The target is the FlgN protein from Verrucomicrobiota, possibly just one domain of it.

Target sequence: MPEKAFVSSIEALEAFRSDLVLYISKARPALEEVSADVTRMRLWLEDDQRRHWQGELRRRGKELEQAQSALFSARVSHLGKETSAELMAVQRAKRAMDEAETKMRVLKKWDRDFESRVDPLVKQTEKLHTVLANDLVQALAYLARTIETLSAYAQVKAQGTQAPGTQIVDPSKMDMT

Starting minibinder sequence: MDDDDDDDPDDMRAFMKDFSDDNKEFFIEQLKRKVTKLDALHKQFGGSSATDKLIDAGFELVEIVAEMFQSFD

All structures and outcomes here are computed, not measured, with each effect judged by comparing predicted interfaces.

## Position 54

Mutating the binder's leucine 54 to glutamine is predicted to be beneficial. Leu54, on the third helix, rests against the target's Gln124 and Leu128. Glutamine keeps both contacts and adds a hydrogen bond to Gln124, while the binder's Thr51 also meets Leu128. An amide probably suits this partly polar spot better than a pure hydrocarbon. This variant becomes the reference, the best design so far, on which further mutations are made.

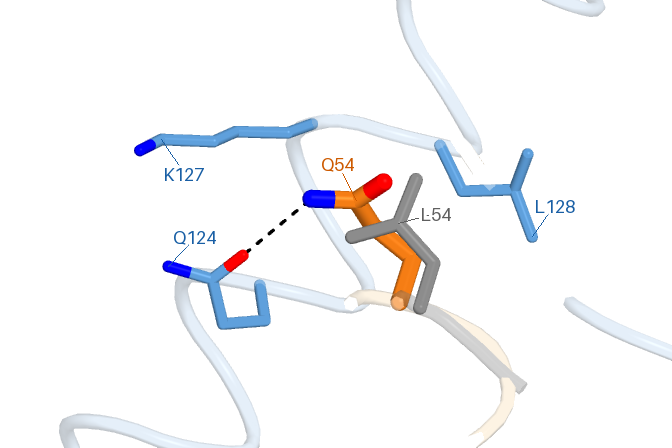
Leucine 54 to glutamine beside Gln124, Lys127 and Leu128, with the old side chain in gray, the new one in orange and target residues in blue. These views use one predicted model apiece and draw its polar contacts as dashes; only those that persist from model to model count as bonds in the text.

## Positions 42, 61 and 72

Changing histidine 42 to aspartate, leucine 61 to isoleucine and phenylalanine 72 to leucine gives a variant that ranks better. Asp42, like the histidine, only grazes the target's Tyr23. Ile61 stays on the target's Leu121, trading Val38 and Val118 for Val122. The smaller Leu72 gives up Leu45 and Gln49 but keeps Trp44, Val106, Leu107 and a backbone hydrogen bond to Lys103.

These contacts don't explain the gain, and no single mutation can be credited. All three enter the reference.

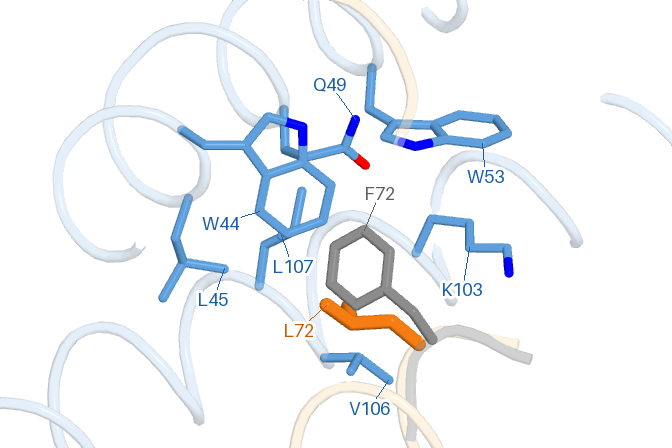
Phenylalanine 72 to leucine, with target residues including Trp44, Lys103, Val106 and Leu107.

## Position 38

With the binder's leucine 38 mutated to phenylalanine, predicted affinity is far lower. Leu38, on the second helix, fits against the target's Ala27, Ala30 and Leu31. The ring reaches Leu128 but loses Ala30, and the binder's Leu41 loses touch with Ala27. A likely explanation is that the helices sit too close here for a bulky, rigid side chain. The reference keeps leucine.

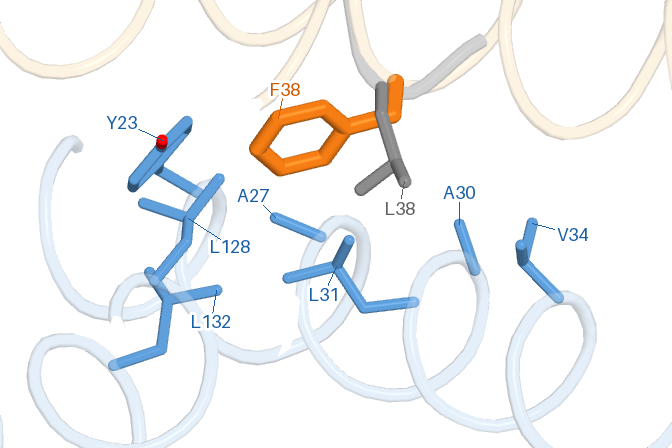
Leucine 38 to phenylalanine near the target's Ala27, Ala30, Leu31 and Leu128.

## Position 12

Methionine 12 to leucine is predicted to be neutral. In the reference, this residue on the binder's first helix has no consistent partner, and leucine merely brushes the target's Arg40. Swapping similar hydrophobic groups at the fringe seems to matter little, and the mutation is not kept.

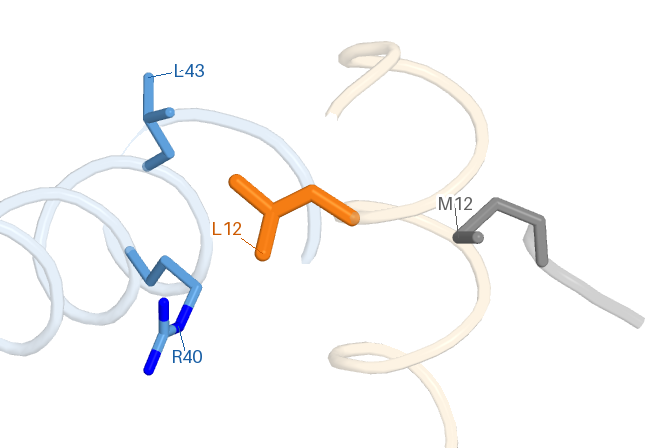
Methionine 12 to leucine near the target's Arg40 and Leu43, with the old binder superimposed on the new pose.

## Position 38 again

The variant with leucine 38 changed to valine ranks better. Valine keeps the target's Ala27 and Leu31 while letting go of Ala30. One helical turn away, the binder's Asp42 now lies against the target's Tyr23 and hydrogen bonds to it.

Phenylalanine also loses Ala30, so that loss cannot explain the opposite outcomes. Size is the likelier reason: a shorter side chain may let the helix settle closer. Val38 joins the reference.

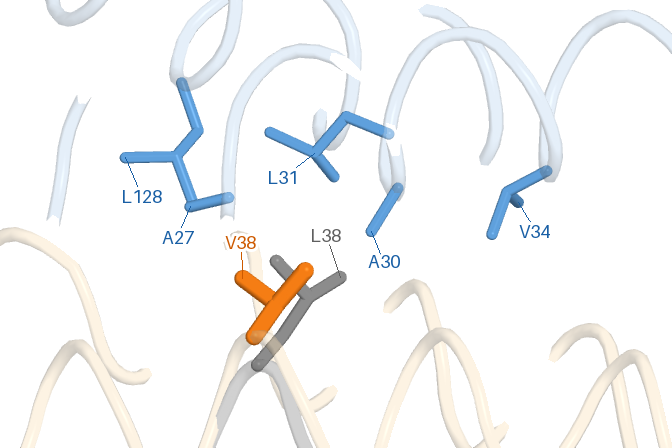
Leucine 38 to valine, with the target's Ala27, Ala30, Leu31, Val34 and Leu128.

## Position 6

Replacing aspartate 6 with leucine leaves the ranking about the same. Neither residue, in the binder's acidic N-terminal loop, holds on to the target. The binder's Met12 and Met16 do gain contact with the target's Arg40, and Met16 with Met41, but to no evident benefit. The reference is unchanged.

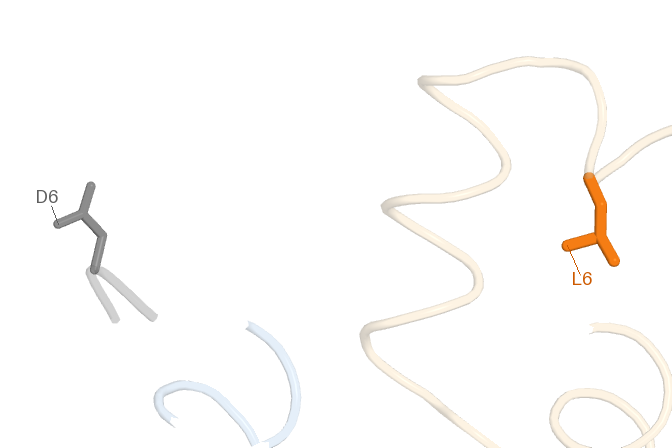
Aspartate 6 to leucine, with the old binder superimposed on the new pose and no target residue near enough to draw.

## Position 71

For serine 71 to aspartate, the predicted effect is negligible. Ser71, near the end of the binder's third helix, hydrogen bonds to the target's Trp110. Aspartate preserves that bond, leans against the ring and forms a salt bridge with Lys109. Surface salt bridges often yield little because both charges are already well solvated by water, which may be the case here. Serine stays.

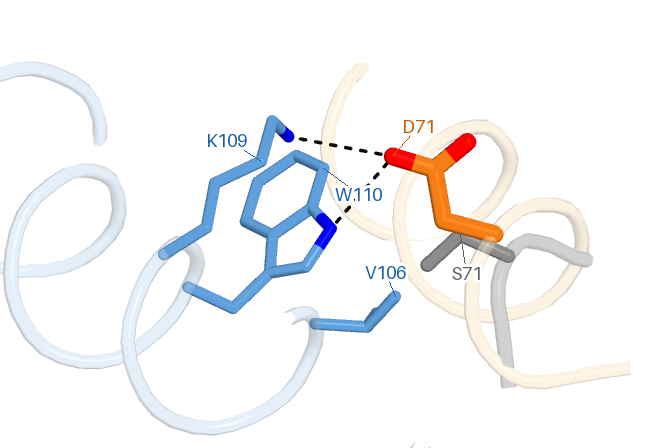
Serine 71 to aspartate beside the target's Val106, Lys109 and Trp110.

## Position 54 again

Glutamine 54 to phenylalanine is predicted to be strongly deleterious. The ring keeps the target's Leu128 and reaches Leu31, Val34 and Thr125, but abandons Gln124 and its hydrogen bond. The new hydrophobic contacts don't compensate, perhaps because the ring crowds the space between the target's helices. Glutamine, which outranks both leucine and phenylalanine here, remains.

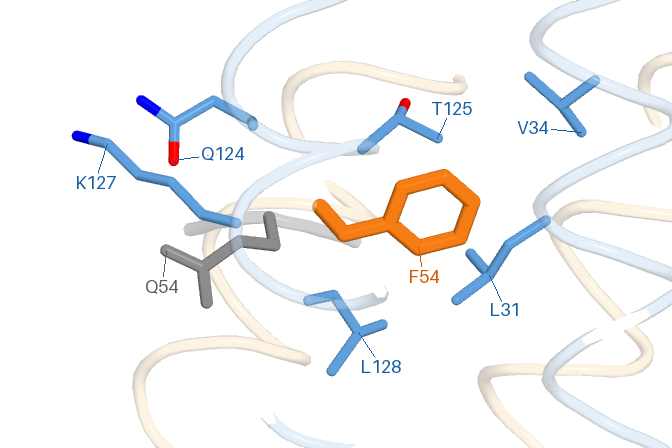
Glutamine 54 to phenylalanine among target residues including Leu31, Val34, Gln124, Thr125 and Leu128.

## Positions 34, 37 and 53

Together, lysine 34 to arginine, lysine 37 to tryptophan and lysine 53 to leucine have a negative predicted effect. The binder's Lys34 forms salt bridges with the target's Glu33 and Asp37. Arginine keeps only the bridge to Asp37, though it lies along Ala30, Glu33 and Val34. Trp37 finds no stable partner where lysine skimmed Lys26 and Ala30.

Leu53 has a weaker hold on the target's Gln124 than lysine did, and neighboring Gln54 loses its hydrogen bond to that residue. The lost polar interactions plausibly matter, but the mutations can't be judged separately. None is kept.

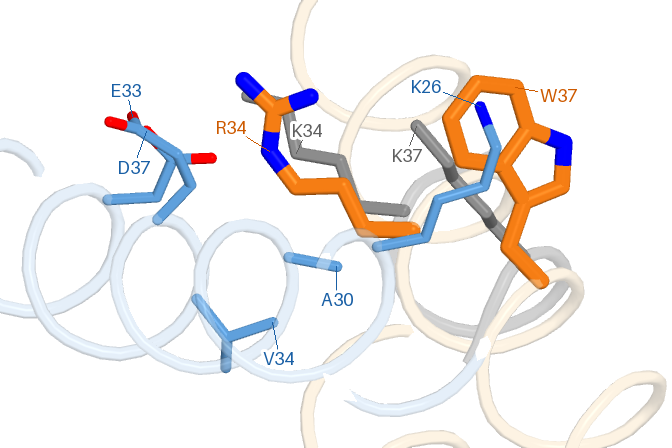
Lysine 34 to arginine and lysine 37 to tryptophan, facing the target's Lys26, Ala30, Glu33, Val34 and Asp37.

## Positions 12, 31 and 71

A variant combining methionine 12 to leucine, leucine 31 to methionine and serine 71 to aspartate ranks level with the reference. Leu12 now rests on the target's Arg40, and Asp71 again pairs with Lys109 while holding Trp110. Met31 retains the target's Asp37 but loses Val34.

The binder's Lys34 picks up that valine, although it also comes near the like charge of Arg40, and Met68 gains Trp44. These shifts may be minor or may cancel out. The reference stands.

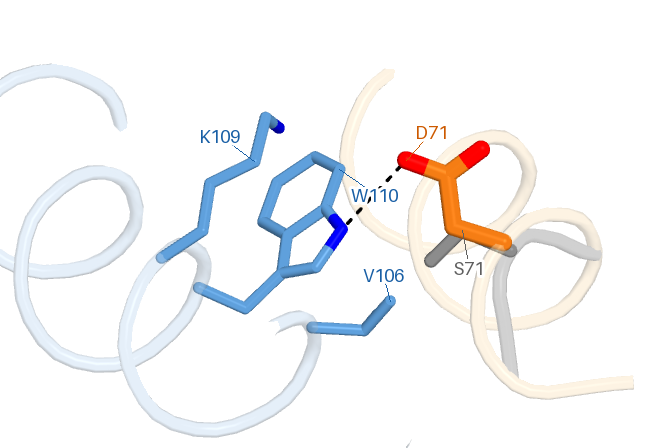
Serine 71 to aspartate in the combined variant, with the target's Val106, Lys109 and Trp110.

## Position 31

Predicted affinity is essentially unchanged when the binder's leucine 31 becomes isoleucine. Both isomers touch the target's Val34 and Asp37. Elsewhere, the binder's Lys34 gains Val34, and Met68 exchanges Phe114 for Trp44. The site appears to accept a medium-sized hydrophobic side chain without much regard for its branching. Leucine is retained.

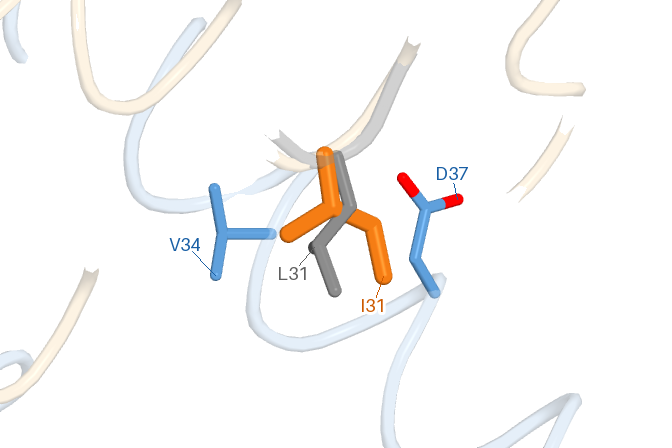
Leucine 31 to isoleucine against the target's Val34 and Asp37.

## Position 61

Returning isoleucine 61 to leucine is predicted to be neutral. Leucine keeps the target's Leu121 and Val122 and adds Val38 and Val118, while the binder's Ile64 loses Val118. Either isomer seems to cover this hydrophobic patch adequately. That hints that the earlier triple mutation owed its gain to position 42 or 72, or both, although the background has since changed. Ile61 stays.

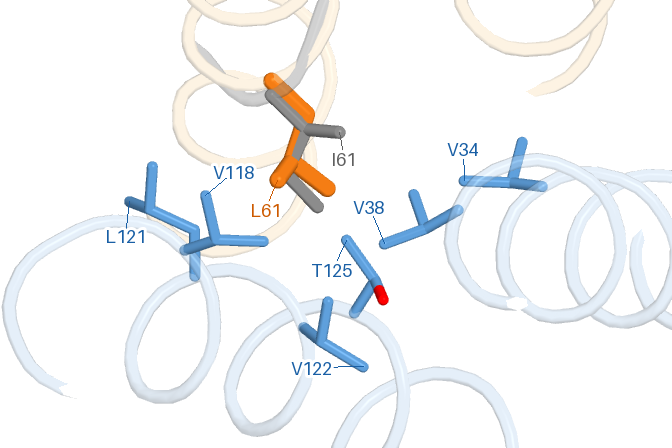
Isoleucine 61 to leucine, with target residues including Val38, Val118, Leu121 and Val122.

## Position 68

The binder ranks far worse with methionine 68 mutated to threonine. Met68 extends from the third helix into a hydrophobic cluster formed by the target's Met41, Leu45, Trp110 and Phe114. The variant cannot be placed reliably on the target, so its contacts are unknown. Threonine is short, polar and less comfortable in a helix, and it probably fails to fill the space. The reference keeps methionine.

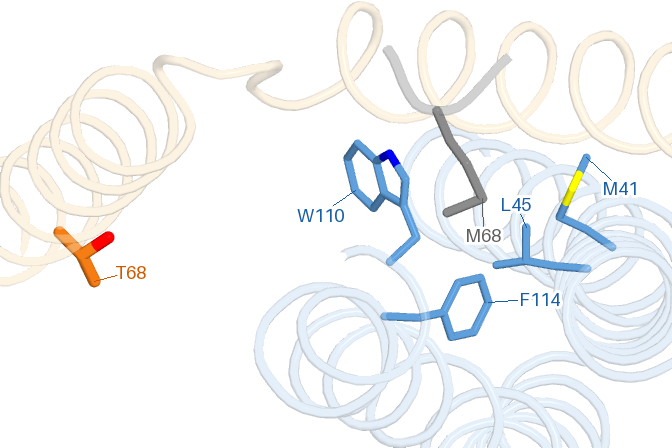
Methionine 68 to threonine near the target's Met41, Leu45, Trp110 and Phe114, with the variant superimposed on the earlier pose.

## Positions 5, 27 and 72

Mutating aspartate 5 to glutamate, phenylalanine 27 to isoleucine and leucine 72 to valine has a large negative predicted effect. Position 5 stays clear of the target. Phe27 lies against the target's Asp37 and Met41, whereas isoleucine only just reaches Met41. Val72 keeps Trp44 and the backbone bond to Lys103 but loses Val106 and Leu107.

The binder's Met68 also slips off Met41. Thinner hydrophobic packing is the likely cause, though its share at each position is unknown. All three mutations are dropped.

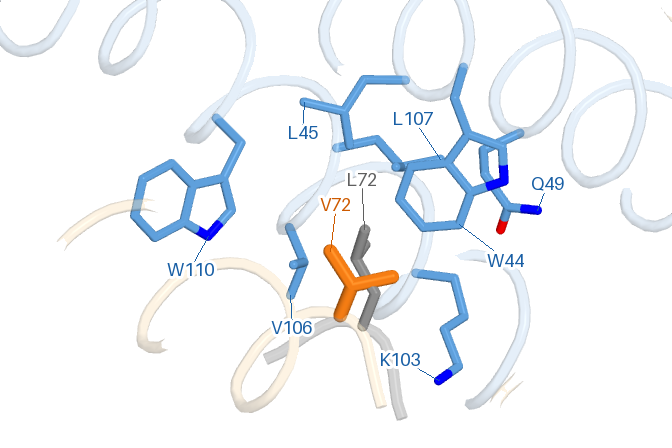
Leucine 72 to valine, with target residues including Trp44, Lys103, Val106 and Leu107.

## Positions 24, 38 and 71

With lysine 24 changed to methionine, valine 38 to phenylalanine and serine 71 to isoleucine, predicted affinity is much lower. The binder adopts a different pose. Lys24 had only glanced off the target's Trp44, but Met24 occupies the cluster of Met41, Leu45, Trp110 and Phe114, where Met68 sits in the reference.

Phe38 adds Ala30 to valine's contacts with Ala27 and Leu31. Ile71 cannot make serine's hydrogen bond to Trp110 and meets the target's Tyr153 instead. Phe38 is a suspect, given its earlier result alone, but the rearrangement prevents a firm attribution. The variant is set aside.

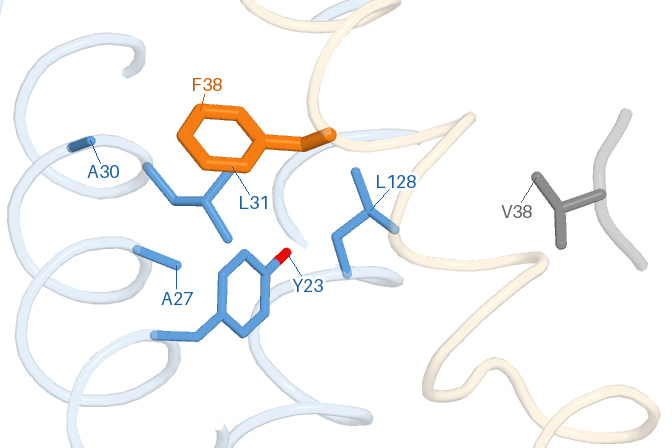
Valine 38 to phenylalanine near the target's Ala27, Ala30 and Leu31, with the old binder superimposed on the new pose.

## Position 41

Leucine 41 to glutamine ranks about the same as the reference. Glutamine keeps the target's Tyr23 and Lys26 but loses Ala27. Meanwhile the binder's Met12, Val35 and Lys37 gain contact with the target's Arg40, Val34 and Ala30, respectively. Tyrosine and lysine both have polar tips, which may explain why an amide is tolerated. The mutation is not carried forward.

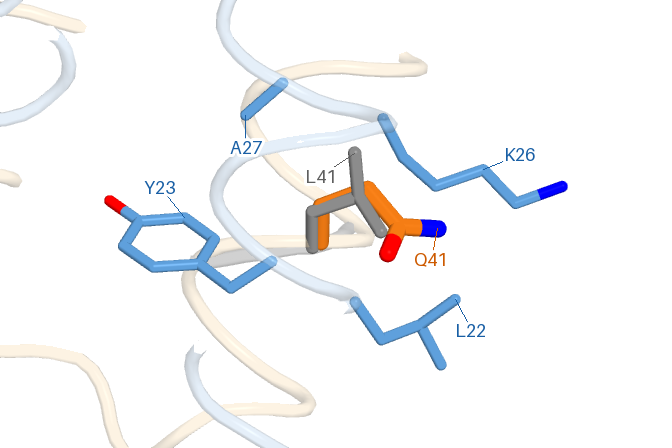
Leucine 41 to glutamine beside the target's Leu22, Tyr23, Lys26 and Ala27.

## The best design and what the target favors

The best design is the variant that introduced Val38, and it also carries Asp42, Gln54, Ile61 and Leu72. It ranks far better than the starting binder, with a confidently predicted interface.

Final sequence: MDDDDDDDPDDMRAFMKDFSDDNKEFFIEQLKRKVTKVDALDKQFGGSSATDKQIDAGFEIVEIVAEMFQSLD

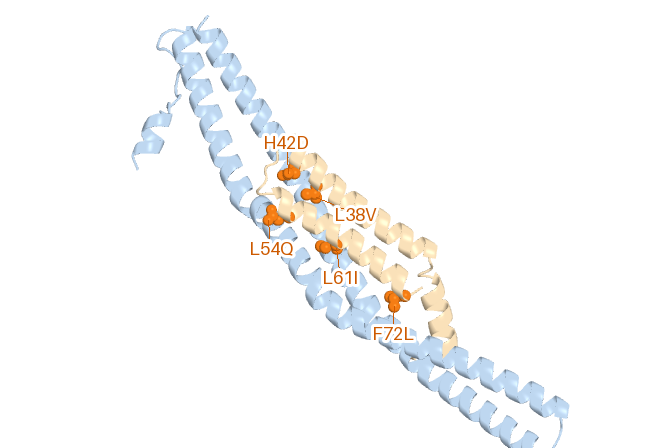
The final complex, with the target in pale blue, the binder in pale orange and side chains that differ from the start as orange spheres.

The predictions favor a well-filled hydrophobic interface along the binder's second and third helices. Position 68 appears to need a long nonpolar side chain such as methionine, reaching the target's Met41, Leu45, Trp110 and Phe114. The binder's Phe27 and Leu72 flank it and are best not shrunk together. Leucine and isoleucine serve equally at 31 and 61. The binder's Phe45, Ile64 and Phe69 add hydrophobic contacts, and its Glu67 pairs with the target's Arg117, but these four are untested.

Position 38, facing the target's Ala27 and Leu31, does best with compact valine. Among polar contacts, the predictions favor glutamine at 54, bonded to the target's Gln124. The best design also pairs Asp42 with the target's Tyr23 and Lys34 with Glu33 and Asp37, though neither pairing is tested alone.

The predictions argue against phenylalanine at 38 or 54, threonine at 68, and replacing the lysines at 34, 37 and 53 together. Extra contacts at the fringe, whether from the first helix or a salt bridge at 71, bring no predicted gain.